The target is chorismate mutase from Gammaproteobacteria, the enzyme that converts chorismate to prephenate. The site is a helical surface with an adjoining loop, where small and hydrophobic residues lie among charged, mostly acidic ones.

Target sequence: MTADSVAAELLEIRGRIDQIDRDLLQLLAQRFDLTHHVGRLKASNALDPVDAGREAQKLEALRALCADNGLNPELVTEIFIKIMAEAVRNHNQIRQQHRQ

The binder is a 93-residue minibinder that meets this site with its beta strands.

Starting sequence: SGKVRANFYPVGGDYRTVIVDFPDGRVLDIQIYEEQGFVVIVDKKTGIVKEAKISREDAEELIEKVKQYDDEELEELLEEVNEFLNKNGKTSQ

Folding the sequences together gives this model.
Amino acid sequence: MTADSVAAELLEIRGRIDQIDRDLLQLLAQRFDLTHHVGRLKASNALDPVDAGREAQKLEALRALCADNGLNPELVTEIFIKIMAEAVRNHNQIRQQHRQ
Amino acid sequence: SGKVRANFYPVGGDYRTVIVDFPDGRVLDIQIYEEQGFVVIVDKKTGIVKEAKISREDAEELIEKVKQYDDEELEELLEEVNEFLNKNGKTSQ
Repeated sequence: MTADSVAAELLEIRGRIDQIDRDLLQLLAQRFDLTHHVGRLKASNALDPVDAGREAQKLEALRALCADNGLNPELVTEIFIKIMAEAVRNHNQIRQQHRQ
Repeated sequence: SGKVRANFYPVGGDYRTVIVDFPDGRVLDIQIYEEQGFVVIVDKKTGIVKEAKISREDAEELIEKVKQYDDEELEELLEEVNEFLNKNGKTSQ
């Protein structure tokens, strides 16, 4: 491959990665919209912001899917733990606002 | 394999998660969210989940045991937690 051909291929591949990153952000935003709605329901019904069993069960389901998708389960677990922790922070904030 | 595997996930701030995989397909999950702790056992073979809210201090104590314990001690800890959850926790699937 020539240098110009490599540069063109890299530009094309980077464009595809950038689109995937936009799609990932859009899906993450949709997820937080749904968990925010859950947070409002929990606050309105005096439910605990944390559902530890559901979180543990979800992590195990995701870890099981990693092998089939060629993904590092330790990385995926770390990512989702951070995503779910942010959702819990949001639920705690909604709960505090609701109590005021 | 026939080995216990512990993973420690520092989420940041007042949040922590520790996941301990046992060879029989059970998972011990210890969670801290601010001033609250949680302990969960997931049985991957049956789908049964047992859980309880515990004090942050008790969750920290469990995490320290996981850091220090060998596989045999961890197997004993799992059974101790399972008995605790049978008496004090809730079960779901």

Every structure here is modeled, and every binding outcome is predicted from those models rather than measured. Each step mutates the parent sequence, meaning the best binder so far.

The first step changes threonine 17 to serine and valine 49 to asparagine. The threonine rests on target Ile81, the valine on target Gly53 and Gln57. The variant shows far poorer predicted binding. It has no reliable placement on the target, so new contacts cannot be read, but both mutations remove nonpolar surface that may support the interface.

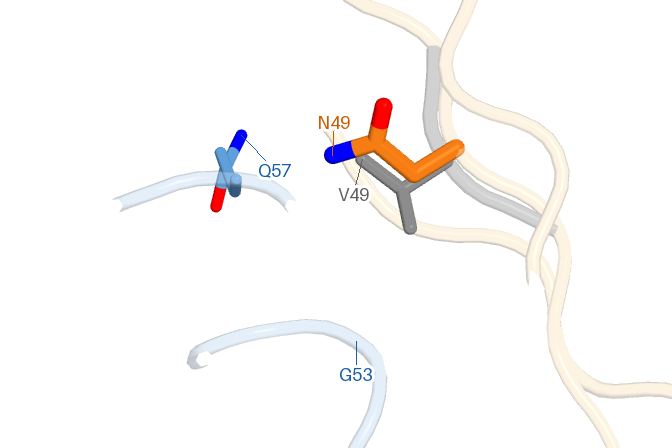
Valine 49 to asparagine, overlaid on the parent pose, with the old side chain gray, the new one orange, and target Gly53 and Gln57 blue. The close-ups each come from a single predicted structure, whose polar contacts are dashed; the discussion ignores those that don't recur across predictions.

The next step changes tyrosine 15 to proline, aspartate 29 to glutamate and glutamate 51 to leucine. On the target, the tyrosine covers Ala85, Val88 and Arg89, the aspartate touches Ala56, and the glutamate hydrogen-bonds to the Gly53 backbone. The predicted affinity trails that of the parent sequence by a wide margin. No dependable complex emerges, possibly because proline, lacking an amide hydrogen, disturbs the second strand.

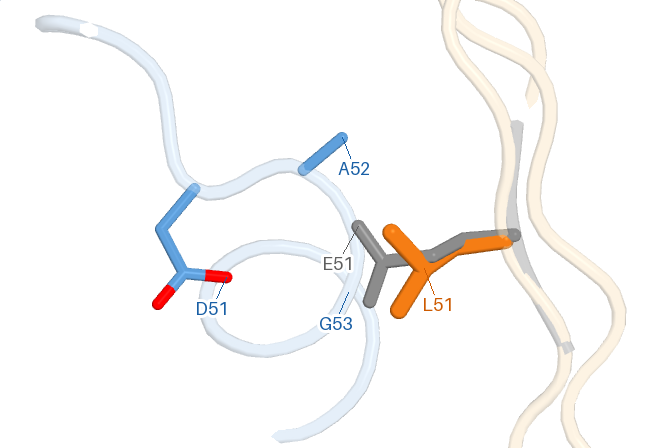
Glutamate 51 to leucine, overlaid on the parent pose near target Asp51, Ala52 and Gly53.

Valine 42 to isoleucine comes with lysine 44 to tryptophan and glutamate 51 to glutamine. The valine meets target Ala56 and Glu60, the loop lysine grazes that same Glu60, and the glutamate lies near target Asp51. These mutations strongly disfavor predicted binding, and the pose is uncertain. Added bulk may outweigh any relief from removing a like charge.

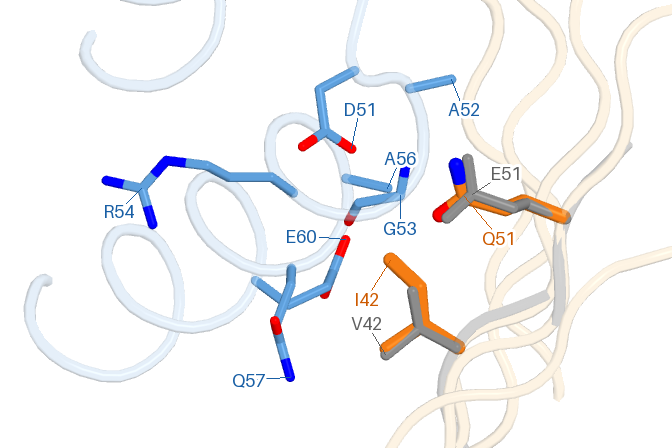
Glutamate 51 to glutamine and valine 42 to isoleucine, overlaid on the parent pose near target Asp51, Gly53, Ala56 and Glu60.

Another step changes tyrosine 15 to methionine, isoleucine 19 to valine and lysine 44 to glutamate. The tyrosine lies over target Ala85, while the isoleucine brushes target Leu59, Ile81 and their neighbors. The variant shows much poorer predicted binding. The model cannot place it reliably; one possible cost is a new carboxylate where the lysine approached target Glu60.

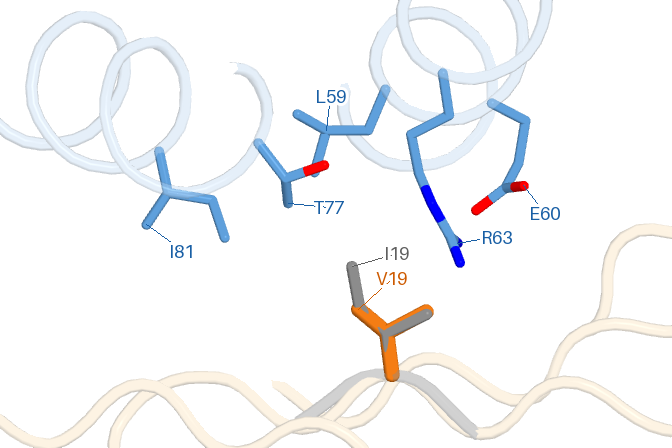
Isoleucine 19 to valine, overlaid on the parent pose among target Leu59, Glu60, Arg63, Thr77 and Ile81.

Tyrosine 9 to lysine is combined with valine 42 to asparagine and glutamate 51 to phenylalanine. The tyrosine, on the first strand, lies against target Thr77, Glu78 and Ile81. The computed affinity falls far below that of the parent sequence. No trustworthy pose results, perhaps because polar side chains replace both the ring and the valine beside target Ala56.

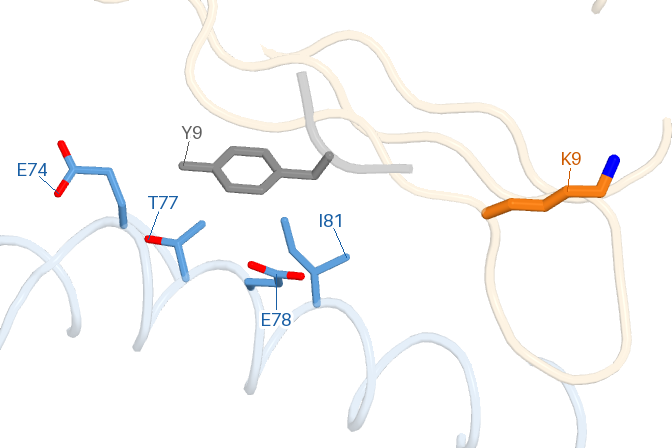
Tyrosine 9 to lysine, overlaid on the parent pose near target Glu74, Thr77, Glu78 and Ile81.

Next come tyrosine 33 to aspartate, glutamine 36 to asparagine and phenylalanine 38 to alanine. The tyrosine touches target Val50, Ala85 and Val88 and hydrogen-bonds to target Glu55; the phenylalanine covers target Val50 and Ala52, and the glutamine has no lasting partner. The combination heavily disfavors modeled binding. Its placement is unresolved, but losing both rings and bringing an acid toward target Glu55 are plausible penalties.

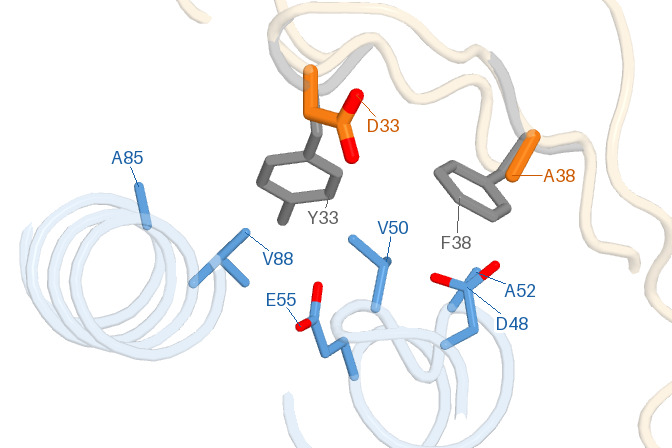
Tyrosine 33 to aspartate and phenylalanine 38 to alanine, overlaid on the parent pose near target Val50, Ala52, Glu55 and Val88.

Tyrosine 15 to phenylalanine, tyrosine 33 to tryptophan and glutamate 51 to lysine alter the rings over target Ala85 and Val88 and the acid near target Asp51. The variant shows far poorer predicted binding. Both new rings retain hydrophobic contact, and the lysine forms a salt bridge with target Asp51. However, the hydrogen bonds to target Glu55 and Gly53 disappear, which suggests that the new charge pair cannot make up for them.

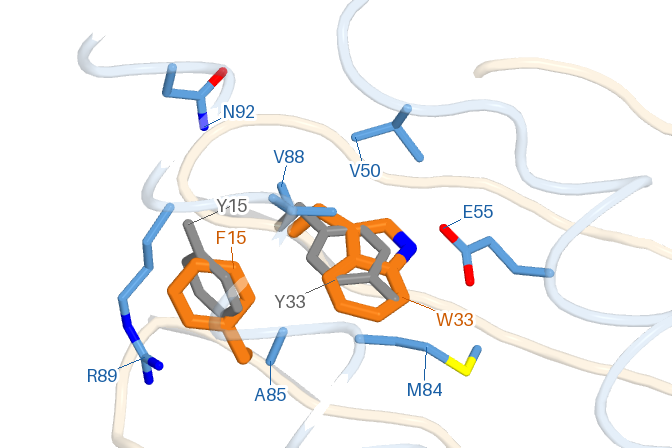
Tyrosine 33 to tryptophan and tyrosine 15 to phenylalanine, with target Glu55, Met84, Ala85, Val88 and Arg89.

Aspartate 29 to valine and phenylalanine 38 to tryptophan act opposite target Ala56 and target Val50 and Ala52, respectively. The predicted affinity roughly equals that of the parent sequence, which is retained. The new residues keep the old partners, while binder Tyr15 and Gln31 gain hydrogen bonds to target Glu55 and give up other contacts. Gains and losses may cancel.

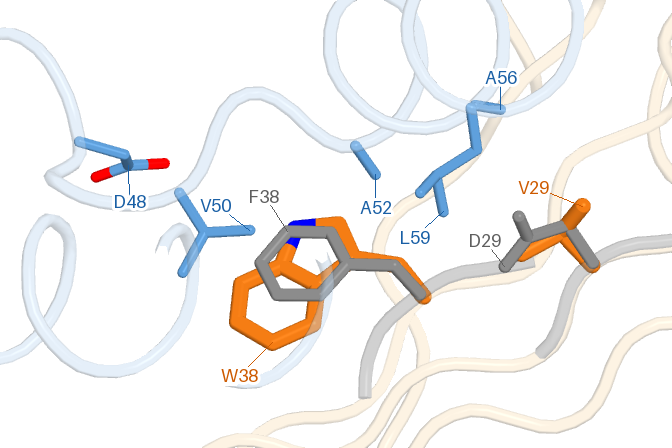
Phenylalanine 38 to tryptophan and aspartate 29 to valine, with target Val50, Ala52, Ala56 and Leu59.

The following step changes tyrosine 9 to alanine, glutamate 34 to isoleucine and phenylalanine 38 to methionine. The rings reach target Ile81 and Val50, respectively, and the loop glutamate skims target Asn92. These mutations strongly disfavor predicted binding. No clear docking arrangement survives, conceivably because aromatic packing is lost in separate parts of the site at once.

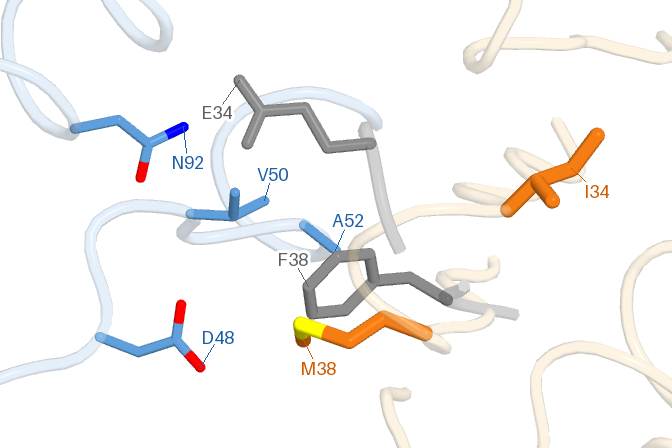
Phenylalanine 38 to methionine and glutamate 34 to isoleucine, overlaid on the parent pose near target Val50, Ala52 and Asn92.

Tyrosine 15 to lysine accompanies glutamine 31 to glutamate and phenylalanine 38 to isoleucine. The tyrosine sits on target Ala85, and the other two meet target Ala52, the glutamine bonding to its backbone. The variant shows much poorer computed binding. Without a reliable pose the cause stays open, although the new glutamate could repel target Glu55.

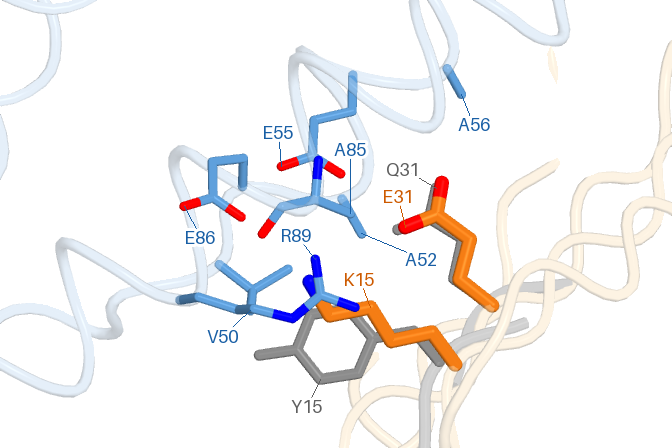
Tyrosine 15 to lysine and glutamine 31 to glutamate, overlaid on the parent pose near target Ala52, Glu55, Ala85 and Arg89.

Valine 27 to leucine, opposite target Glu60, is paired with phenylalanine 38 to tryptophan, over target Val50 and Ala52. The predicted affinity trails that of the parent sequence. Both positions keep their partners, but binder Tyr33 loses its hydrogen bond to target Glu55, and binder Tyr15 leaves target Val88 and Arg89. The larger side chains may shift the binder, at a cost that new contacts with target Asn92 and Glu60 do not repay.

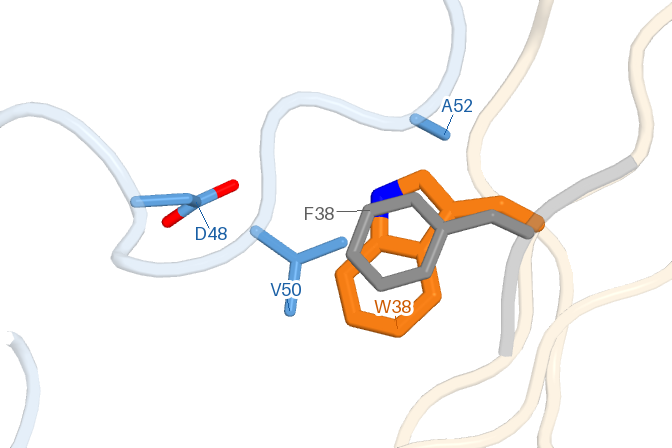
Phenylalanine 38 to tryptophan, with target Asp48, Val50 and Ala52.

Glutamate 34 to aspartate, glutamine 36 to asparagine and valine 40 to isoleucine follow. Only the valine is closely engaged, facing target Ala52, Gly53 and Ala56. The set sharply disfavors predicted binding, and the pose becomes unreliable. Such small target residues allow a close approach, so an extra carbon may crowd them, though its effect is not isolated.

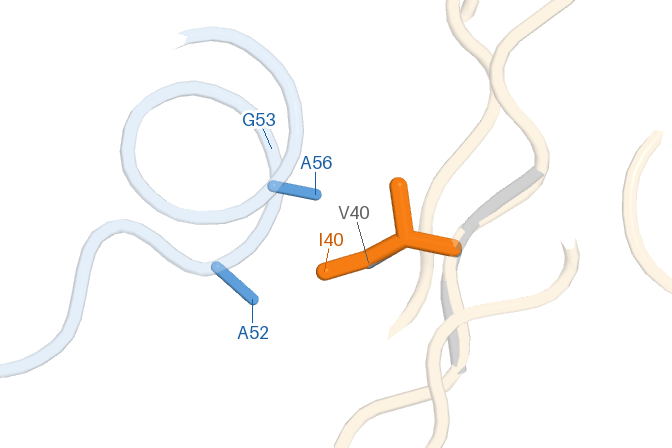
Valine 40 to isoleucine, overlaid on the parent pose against target Ala52, Gly53 and Ala56.

Tyrosine 9 to lysine, threonine 17 to valine and valine 27 to arginine replace two residues on target Ile81 and one on target Glu60. The variant shows far poorer predicted binding. The new valine keeps its contact, and the arginine pairs with target Glu60 but also approaches the positive target Arg63. The lysine finds no lasting partner, and binder Tyr33 loses its bond to target Glu55. These losses and the repulsion probably outweigh the salt bridge.

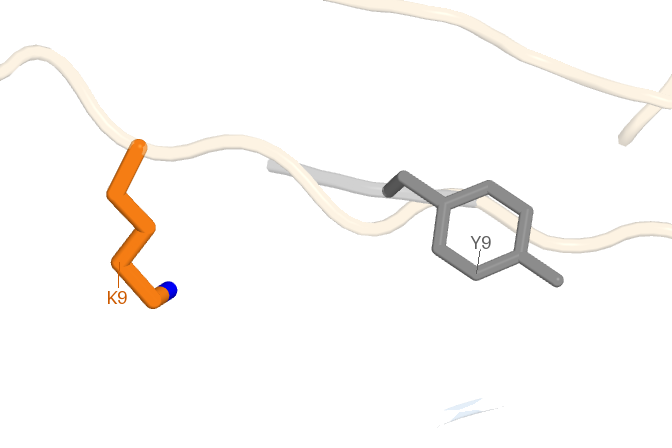
Tyrosine 9 to lysine, with the parent binder overlaid on the new pose and no target residue near enough to draw.

Aspartate 29 to phenylalanine and phenylalanine 38 to tyrosine revisit the positions facing target Ala56 and target Val50 and Ala52. The predicted affinity exceeds that of the parent sequence, and both mutations are carried forward. Binder Phe29 extends across target Ala56, Leu59 and Glu60, while binder Tyr38 preserves the ring's packing and adds a hydrogen bond to target Asp48. Replacing an acid with a broad nonpolar face plausibly suits this acidic helix, but either mutation could contribute.

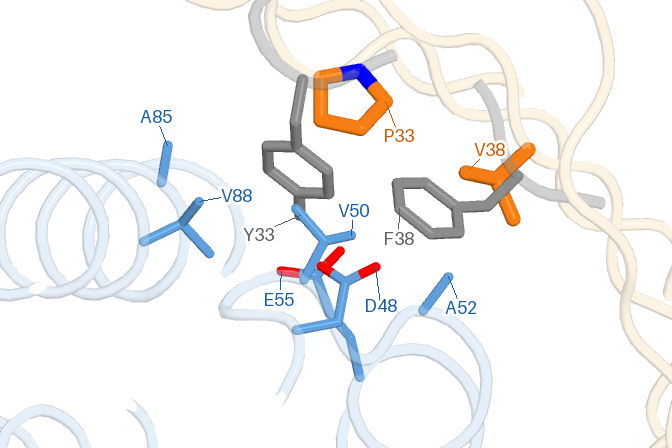
Tyrosine 33 to proline and phenylalanine 38 to valine, with target Val50, Ala52, Glu55, Ala85 and Val88.

That pair of mutations, aspartate 29 to phenylalanine with phenylalanine 38 to tyrosine, is immediately preceded by a separate step on the starting sequence: tyrosine 33 to proline, phenylalanine 38 to valine and lysine 44 to arginine. Both rings touch target Val50, and the lysine grazes target Glu60. This set strongly disfavors predicted binding and is dropped. It yields no reliable pose, perhaps because proline disrupts the third strand while both rings are lost, whereas the new parent sequence keeps them aromatic.

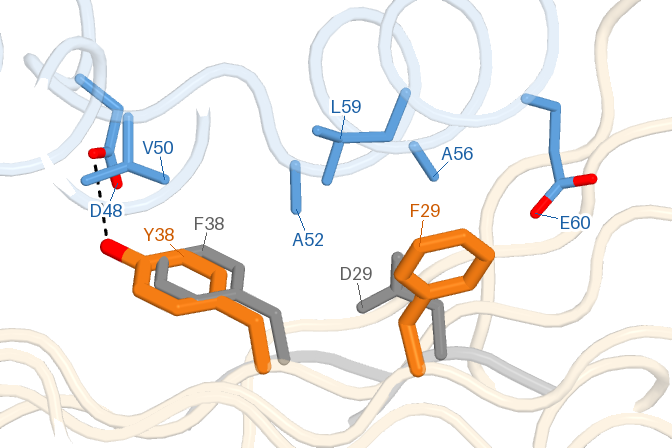
Phenylalanine 38 to tyrosine and aspartate 29 to phenylalanine, with target Asp48, Val50, Ala56, Leu59 and Glu60.

On the new parent sequence, tyrosine 15 to asparagine joins glutamine 31 to tyrosine and valine 49 to phenylalanine. The old tyrosine spans target Ala85, Val88, Arg89 and Asn92, the glutamine skims target Ala52 and Glu55, and the valine meets target Gln57. The variant shows essentially unchanged predicted binding and is not kept. The asparagine disengages, but the new rings add contact with target Ala52, Gly53 and Ala56, possibly in compensation.

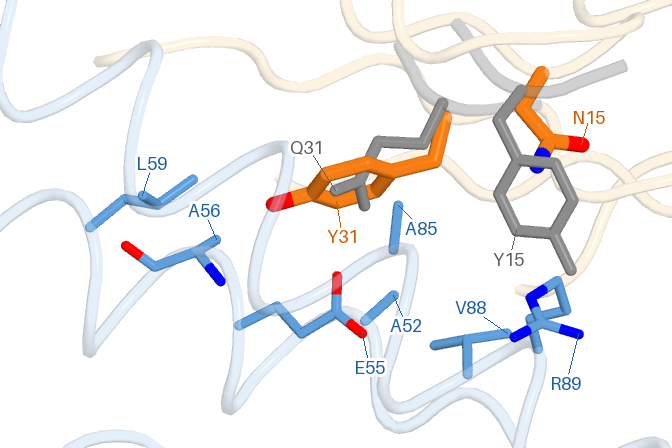
Glutamine 31 to tyrosine and tyrosine 15 to asparagine, with target Ala52, Ala56, Ala85, Val88 and Arg89.

Tyrosine 15 to histidine, glutamate 34 to lysine and tyrosine 38 to phenylalanine replace residues that hydrogen-bond to the target, the first two at Asn92 and the third at Asp48. The computed affinity trails that of the parent sequence. Those bonds vanish and the histidine touches only target Ala85, so the decline may reflect lost contact with nothing gained.

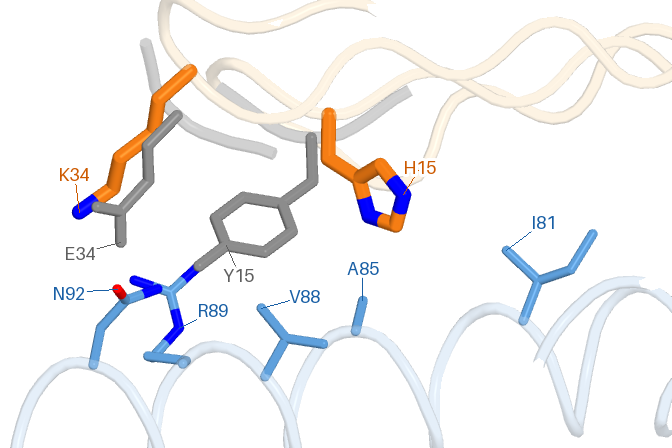
Tyrosine 15 to histidine and glutamate 34 to lysine, with target Ala85, Val88, Arg89 and Asn92.

Glutamine 31 to methionine comes with aspartate 70 to serine and glutamate 76 to lysine. The glutamine lightly contacts target Ala52 and Glu55; the others, in a loop and a helix, have no stable target partner. The mutations favor predicted binding and enter the parent sequence. Binder Met31 settles on target Ala52, although binder Tyr38 loses its bond to target Asp48. Better nonpolar packing is a likely reason, but the other mutations also make the binder less negative toward an acidic site.

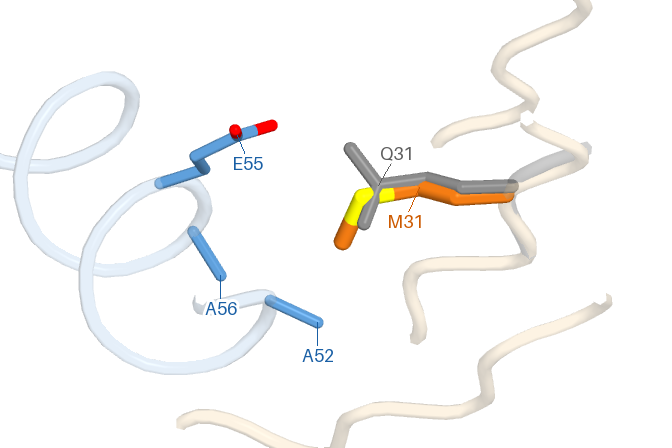
Glutamine 31 to methionine, with target Ala52, Glu55 and Ala56.

Proline 10 to glutamine, tyrosine 15 to lysine and glutamate 35 to aspartate come next. The proline grazes target Lys82, the tyrosine covers target Ala85, Val88 and Arg89, and the glutamate has no regular partner. The variant shows better predicted binding and is kept. Of the new residues, only binder Lys15 engages, forming a salt bridge with target Glu55 and lying along target Ile81 and Ala85. Binder Met31 also gains contact with target Glu55 and Ala56. The same lysine appeared earlier in a far poorer variant with glutamate at binder position 31, so any benefit probably depends on its neighbors.

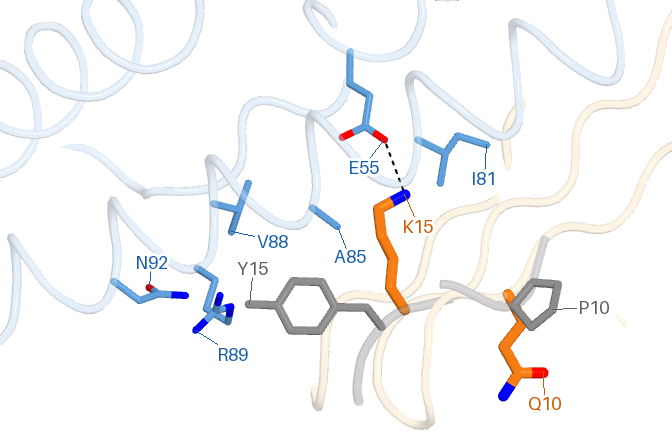
Tyrosine 15 to lysine and proline 10 to glutamine, with target Glu55, Ile81, Ala85, Val88 and Arg89.

This variant is the best overall, with a confidently modeled interface and far better predicted binding than the start. It carries Gln10, Lys15, Phe29, Met31, Asp35, Tyr38, Ser70 and Lys76.

Final sequence: SGKVRANFYQVGGDKRTVIVDFPDGRVLFIMIYEDQGYVVIVDKKTGIVKEAKISREDAEELIEKVKQYSDEELEKLLEEVNEFLNKNGKTSQ

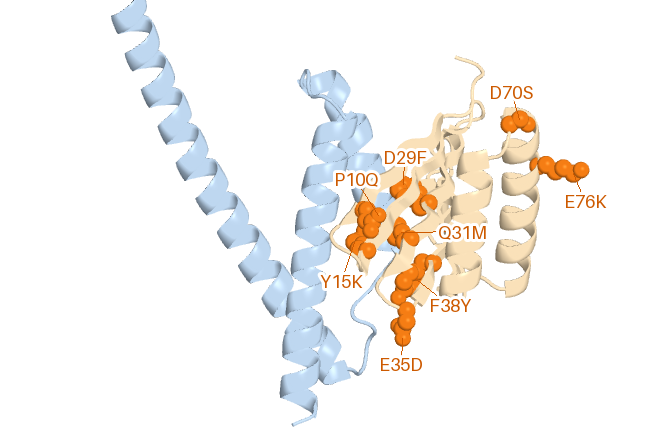
The final complex, with the target pale blue, the binder pale orange and side chains that differ from the start as orange spheres.

For this target, the predictions favor a nonpolar center with well-placed polar partners. Binder Phe29 and Met31 cover target Ala52, Ala56 and Leu59, beside compact valines at binder positions 40 and 42. Aromatic rings surround them: binder Tyr9 against target Thr77, Glu78 and Ile81, and binder Tyr33 and Tyr38 around target Val50. Target Glu55 takes a hydrogen bond from binder Tyr33 and a salt bridge from binder Lys15, while binder Asp21 and Lys53 pair with target Arg63 and Asp48.

The predictions disfavor variants that remove the rings at binder positions 9, 33 or 38, enlarge the valines at 27, 40 or 42, replace binder Glu51, put proline into the contacting strands, or add acids near target Glu55 and Glu60. Because the mutations come in groups, these preferences describe combinations more securely than any single residue.